Fitting a small helical binder to a Lysobacter DUF3247 protein

How can a helical protein grip a surface of strands and loops, where prolines and other nonpolar side chains lie among polar and charged groups? That is the problem posed by this site on a DUF3247 family protein from Lysobacter.

The target sequence is: MSRKIEHVHTDPAAIARIQERIEQLPGGAHVSLLMEDGEEIEGIVVVRPSAQLFFGPDGTEGTNARVRLSQPAMYQPESVANTDVWLDRIVLVRRLDPEPQPLPAPGH

The 69-residue minibinder starts as: GDAVAEEVLRRVDEIYEERRRLARSPTQERSMRYHYRLIREYVRENRRDPEAVERLLAYFERVMEIITQ

Predicted complex (target, then binder):
Amino acid sequence: MSRKIEHVHTDPAAIARIQERIEQLPGGAHVSLLMEDGEEIEGIVVVRPSAQLFFGPDGTEGTNARVRLSQPAMYQPESVANTDVWLDRIVLVRRLDPEPQPLPAPGH
Amino acid sequence: GDAVAEEVLRRVDEIYEERRRLARSPTQERSMRYHYRLIREYVRENRRDPEAVERLLAYFERVMEIITQ
């Protein structure tokens, strides 16, 4: 059963951090994720992740979330990979699609 | 010369206009606009390499599909 996973969280601080990551990963966003092992994973968020309940190895029921990134290759466009990432393993989310520039202040 | 790159730029514009109608959120619109601007820049930078610009076109089509799925 796919409900059993390596890491689940029951403490409020970990759950809050997972919820913060969810808000950083809206569907369609182009992101770079820095992982706990130092790997960087870049891709397009397929769909906004959601927090779900899973069972850890000791049977504890707790929270985690998973996001799927689509990784089309620029110089090999027929090669598209999908990578699933657990949100509790993400150290930093960086948006690669920049914000629009603000309008100039009204001036005289 | 640059005939392939000019055709690719026209096709990129056409795909962008067709696909932007499928956007369902401001995030999707922002990501599509970013990739649109980026791809036009890369096509111009590689305008003398027809193989590279055709790959950029295929890449752009795929990215637009992914964002709007």

Every structure here is modeled, and every verdict on binding is a prediction rather than a measurement. Each trial makes substitutions in the best binder so far, called the parent, and is compared with it.

Does T27I improve predicted recognition of the target? No, recognition worsens. A larger, nonpolar side chain replaces threonine in binder helix 2, but neither design can be placed reliably on the target, so contacts offer no explanation. The starting design remains the parent.

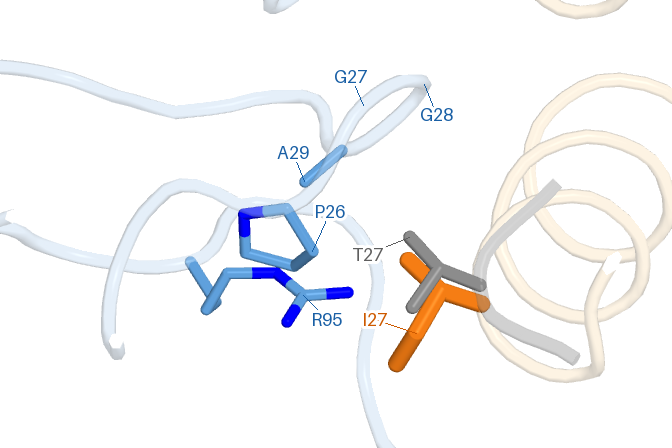
T27I, with the old side chain in gray, the new one in orange, and target residues including Pro26 and Ala29 in blue. Here and below, any dashes link polar atoms that lie close in one sampled model; the text follows the consensus of the predictions, so the two can differ.

What is the expected effect of A52V? It is expected to enhance binding. The binder now takes a definite position, with Val52 in its helix 3 against target Tyr75. The added methyl groups probably give that ring more nonpolar surface to rest on. This variant becomes the parent.

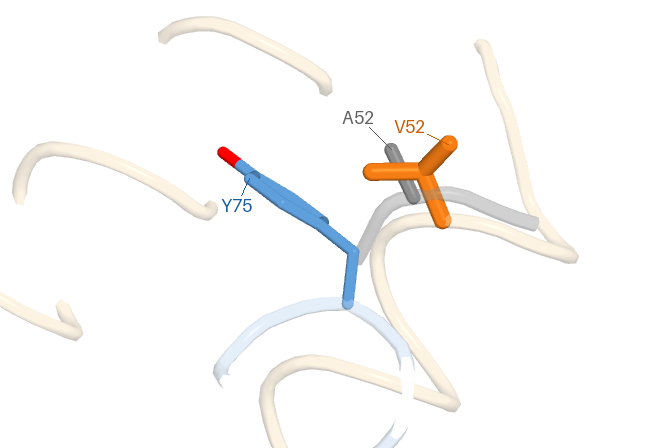
A52V beside target Tyr75.

Is the Y59I variant predicted to be a stronger binder than the parent, or a weaker one? A much weaker one. Tyr59 in binder helix 3 lies across target Pro72, Ala73 and Met74, whereas the variant has no clear placement. Isoleucine presumably cannot cover this stretch as a broad ring does, and it is dropped.

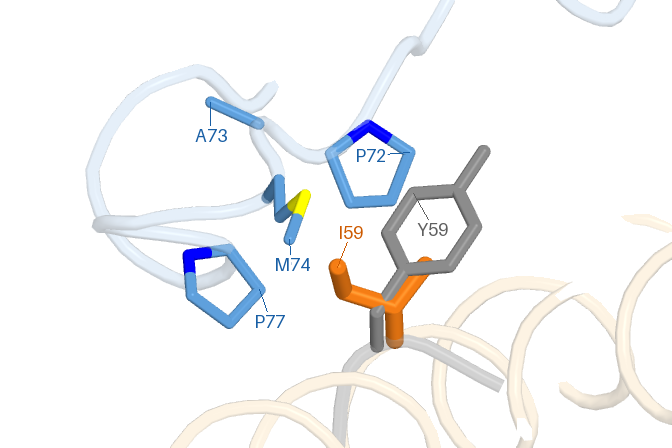
Y59I with target Pro72, Ala73, Met74 and Pro77.

Is R30V+V52I+Y59R expected to bind worse? Yes, far worse. In the parent, Arg30 in helix 2 forms a salt bridge with target Glu99, despite the like charge of target Arg95 nearby. Binder Val52 and Tyr59 cover target Pro72 through Tyr75. No dependable arrangement survives the three changes, and the blame cannot be divided. The parent stays.

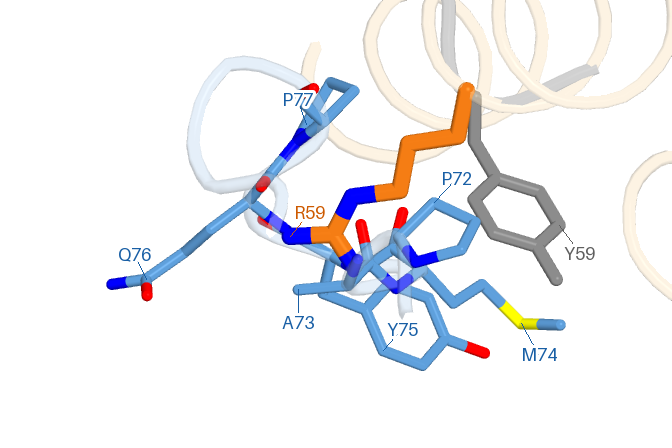
Y59R, laid onto the parent's pose, near target Pro72 through Pro77.

Is the binder improved by R55K? In the prediction, it appears so. Both side chains are positive, and both reach from binder helix 3 to target Pro77, so the contacts do not explain the gain. Lys55 is carried forward.

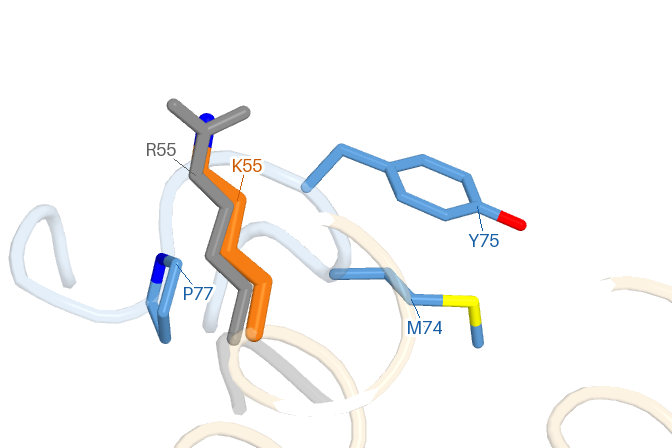
R55K with target Met74, Tyr75 and Pro77.

Does Y42G+N46I+I67L improve recognition? No, predicted recognition worsens sharply. In the parent's helix 2, Tyr42 rests on target Met74 and Asn46 grazes target Tyr75, while Ile67 in helix 3 meets target Ile44. The variant has no settled position and is discarded. Glycine removes a ring and may loosen the helix, but none of these substitutions is tested alone.

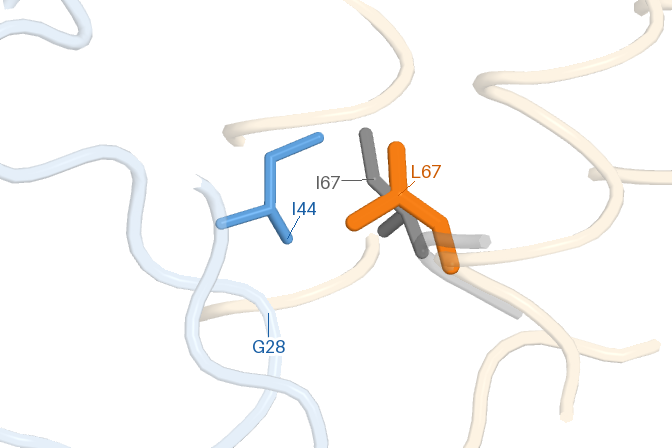
I67L with target Gly28 and Ile44.

What effect should Y42F have? It is expected to diminish binding. Either ring at binder position 42 contacts target Met74. The hydroxyl therefore seems to help, although the contacts do not show how. The parent keeps Tyr42.

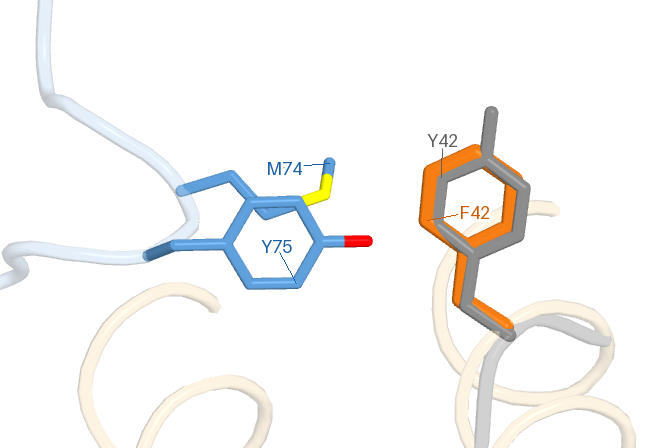
Y42F with target Met74 and Tyr75.

Which better describes the V63T variant, stronger or weaker? Neither; it is predicted to bind about equally. Val63 in binder helix 3 sits against target Ile44 and Pro72, which the similarly shaped but more polar threonine only brushes. Binder Arg62 gains contact with target Pro72, while binder Lys55 and Leu56 lose target Pro77 and Tyr75, respectively. These shifts may roughly cancel, and the parent is unchanged.

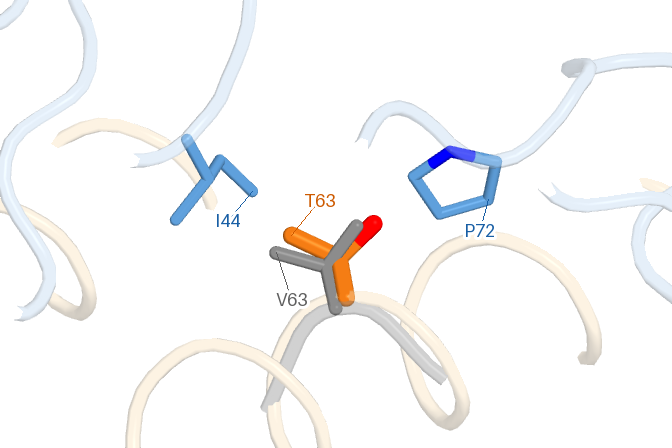
V63T with target Ile44 and Pro72.

Is T27R predicted to make binding worse? Yes, much worse. The parent's Thr27 tucks against target Pro26 and Ala29, but with arginine the model finds no convincing fit. A long, charged side chain may crowd this spot, and the earlier setback with isoleucine is also consistent with limited room. Thr27 stays.

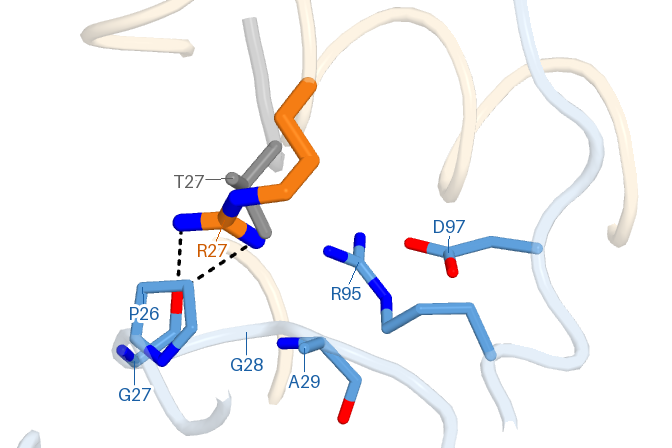
T27R with target Pro26 through Ala29, Arg95 and Asp97.

Is the binder improved by I66Y? It appears not; predicted binding falls steeply. Ile66, near the end of binder helix 3, nestles against target Ile44, Ser70 and Pro72. Tyrosine leaves the placement uncertain, perhaps because its long, rigid side chain cannot fit among them. It is not kept.

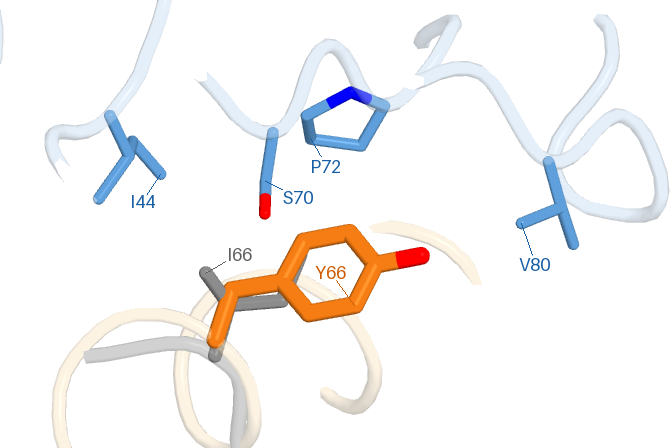
I66Y with target Ile44, Ser70, Pro72 and Val80.

Does L56F confer better recognition? Yes, modeled recognition improves. Position 56 in binder helix 3 touches target Met74 and Tyr75 before and after. An aromatic face plausibly fits the methionine and the neighboring ring better than leucine does. Phe56 joins the parent.

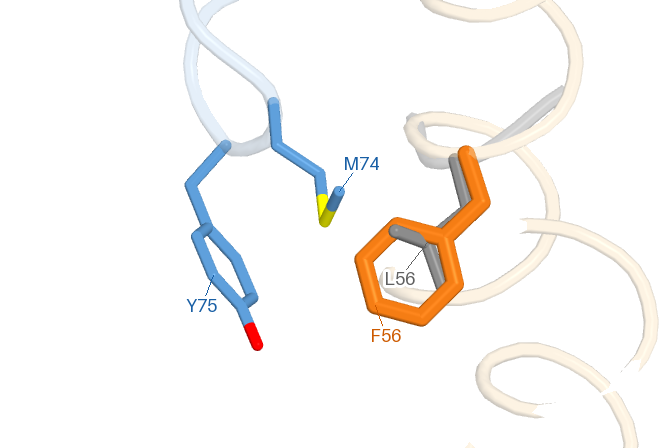
L56F with target Met74 and Tyr75.

What is V63Y expected to do to binding? It is expected to diminish it greatly. Binder Val63 contacts target Ile44 and Pro72, and with tyrosine no reliable complex emerges. Since threonine is tolerated here, bulk is a likelier problem than the hydroxyl. The parent stands.

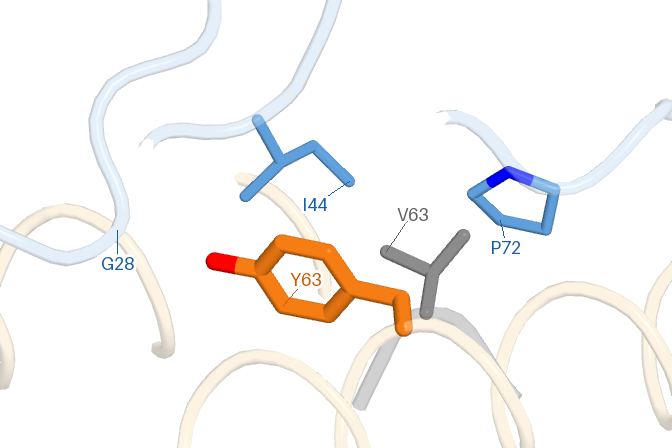
V63Y with target Gly28, Ile44 and Pro72.

Does S31N+F56L+Y59Q give a stronger or a weaker predicted binder? A far weaker one. Ser31 in binder helix 2 hydrogen bonds to the backbone of target Gly28, while binder Phe56 and Tyr59 together cover target Pro72 through Tyr75. The variant cannot be positioned with confidence and is set aside. Losing both rings probably hurts, given the single substitutions, but the share of S31N is unknown.

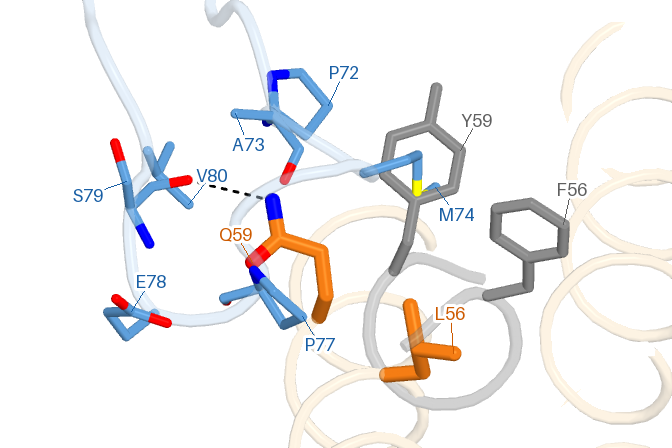
F56L+Y59Q with target residues including Pro72, Ala73, Met74 and Pro77.

Is H35F+V63T going to bind worse? No, it is predicted to bind better. In binder helix 2, His35 touches and hydrogen bonds to target His30. Phe35 gives up that bond, keeps the contact and also reaches target Ile44, while binder Thr63 again only skims target Ile44 and Pro72. Binder Ser31 gains a hydrogen bond to the backbone of target His30, and binder Tyr34 shifts from target Asp97 to His30. Wider nonpolar contact may repay the lost bond, but H35F is never tested alone, and V63T is neutral only as tested in an earlier parent. Both are carried forward.

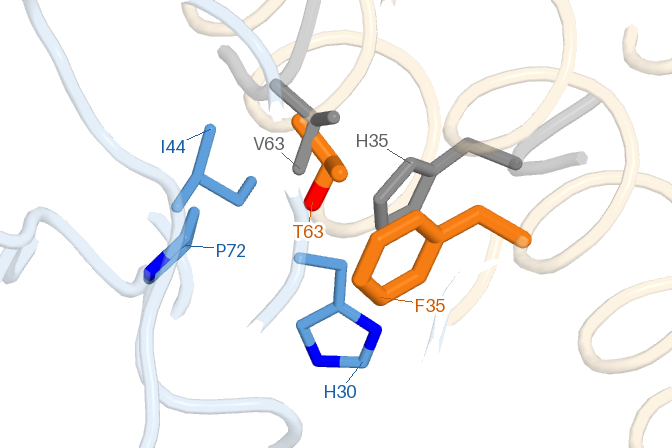
H35F+V63T with target His30, Ile44 and Pro72.

Is the binder improved by R44E+Y59N+I66E? It appears not; computed binding is far worse. Arg44 in binder helix 2 has no lasting target contact, but binder Tyr59 and Ile66 cover largely nonpolar surface around target Pro72. A short amide and a carboxylate likely suit that surface poorly, though their effects are not separated. The variant lacks a credible placement and is dropped.

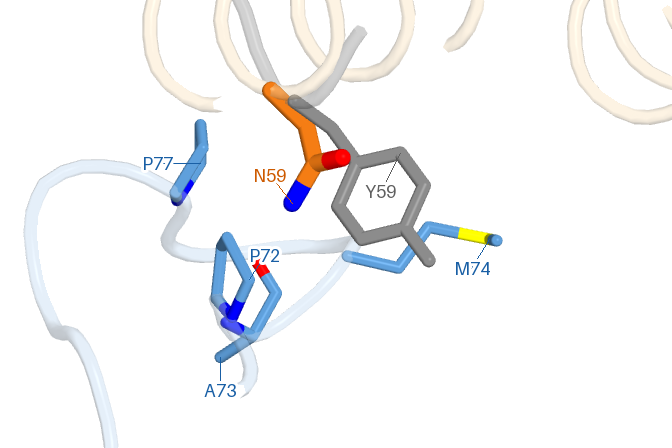
Y59N, laid onto the parent's pose, with target Pro72, Ala73, Met74 and Pro77.

Does R19A+V52I+R62I improve recognition? Yes, predicted recognition improves. Position 19 in binder helix 1 makes no persistent target contact either way. The parent's Val52 by now only grazes target Tyr75, and the longer Ile52 rests against it. In binder helix 3, Arg62 contacts target Pro72 and Val80, whereas Ile62 meets target Pro72 and Pro77. Better nonpolar packing is a reasonable inference, but the credit belongs to the group, and all three are kept.

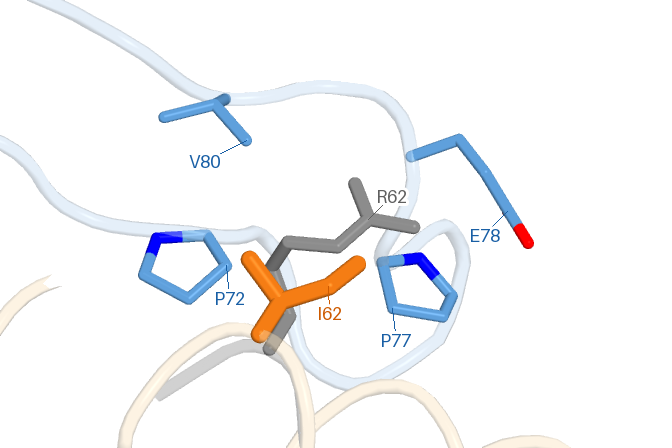
R62I with target Pro72, Pro77, Glu78 and Val80.

This last variant is the best overall, with a confidently modeled interface and far better predicted binding than the start. It carries R19A+H35F+A52I+R55K+L56F+R62I+V63T.

Its sequence is: GDAVAEEVLRRVDEIYEEARRLARSPTQERSMRYFYRLIREYVRENRRDPEIVEKFLAYFEITMEIITQ

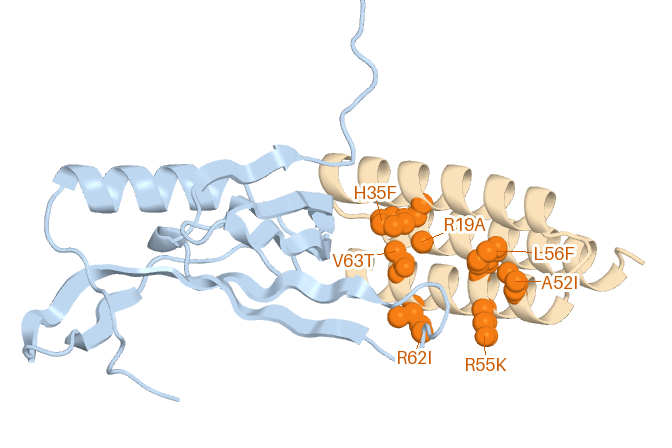
The final complex, with the target in pale blue, the binder in pale orange, and side chains that differ from the start as orange spheres.

The predictions favor a binder that covers target Pro72 through Pro77 with aromatic and branched nonpolar side chains. On the binder, that means tyrosine at 42 and 59, phenylalanine at 56, and valine or isoleucine at 52. Lysine is preferred to arginine at 55, and isoleucine at 62 is supported as part of a combination. Around target Ile44 and His30, the favored design uses Ile66, Ile67, Phe35 and Tyr34, with a small residue at 63.

At the more polar end of the site, the favored binder keeps Thr27 against target Pro26 and Ala29, Ser31 hydrogen bonded to the target backbone, and Arg30 paired with target Glu99, although the last two are never varied alone. The predictions argue against enlarging binder positions 27, 63 or 66, and against giving up the ring at 59, since every variant without it fares far worse.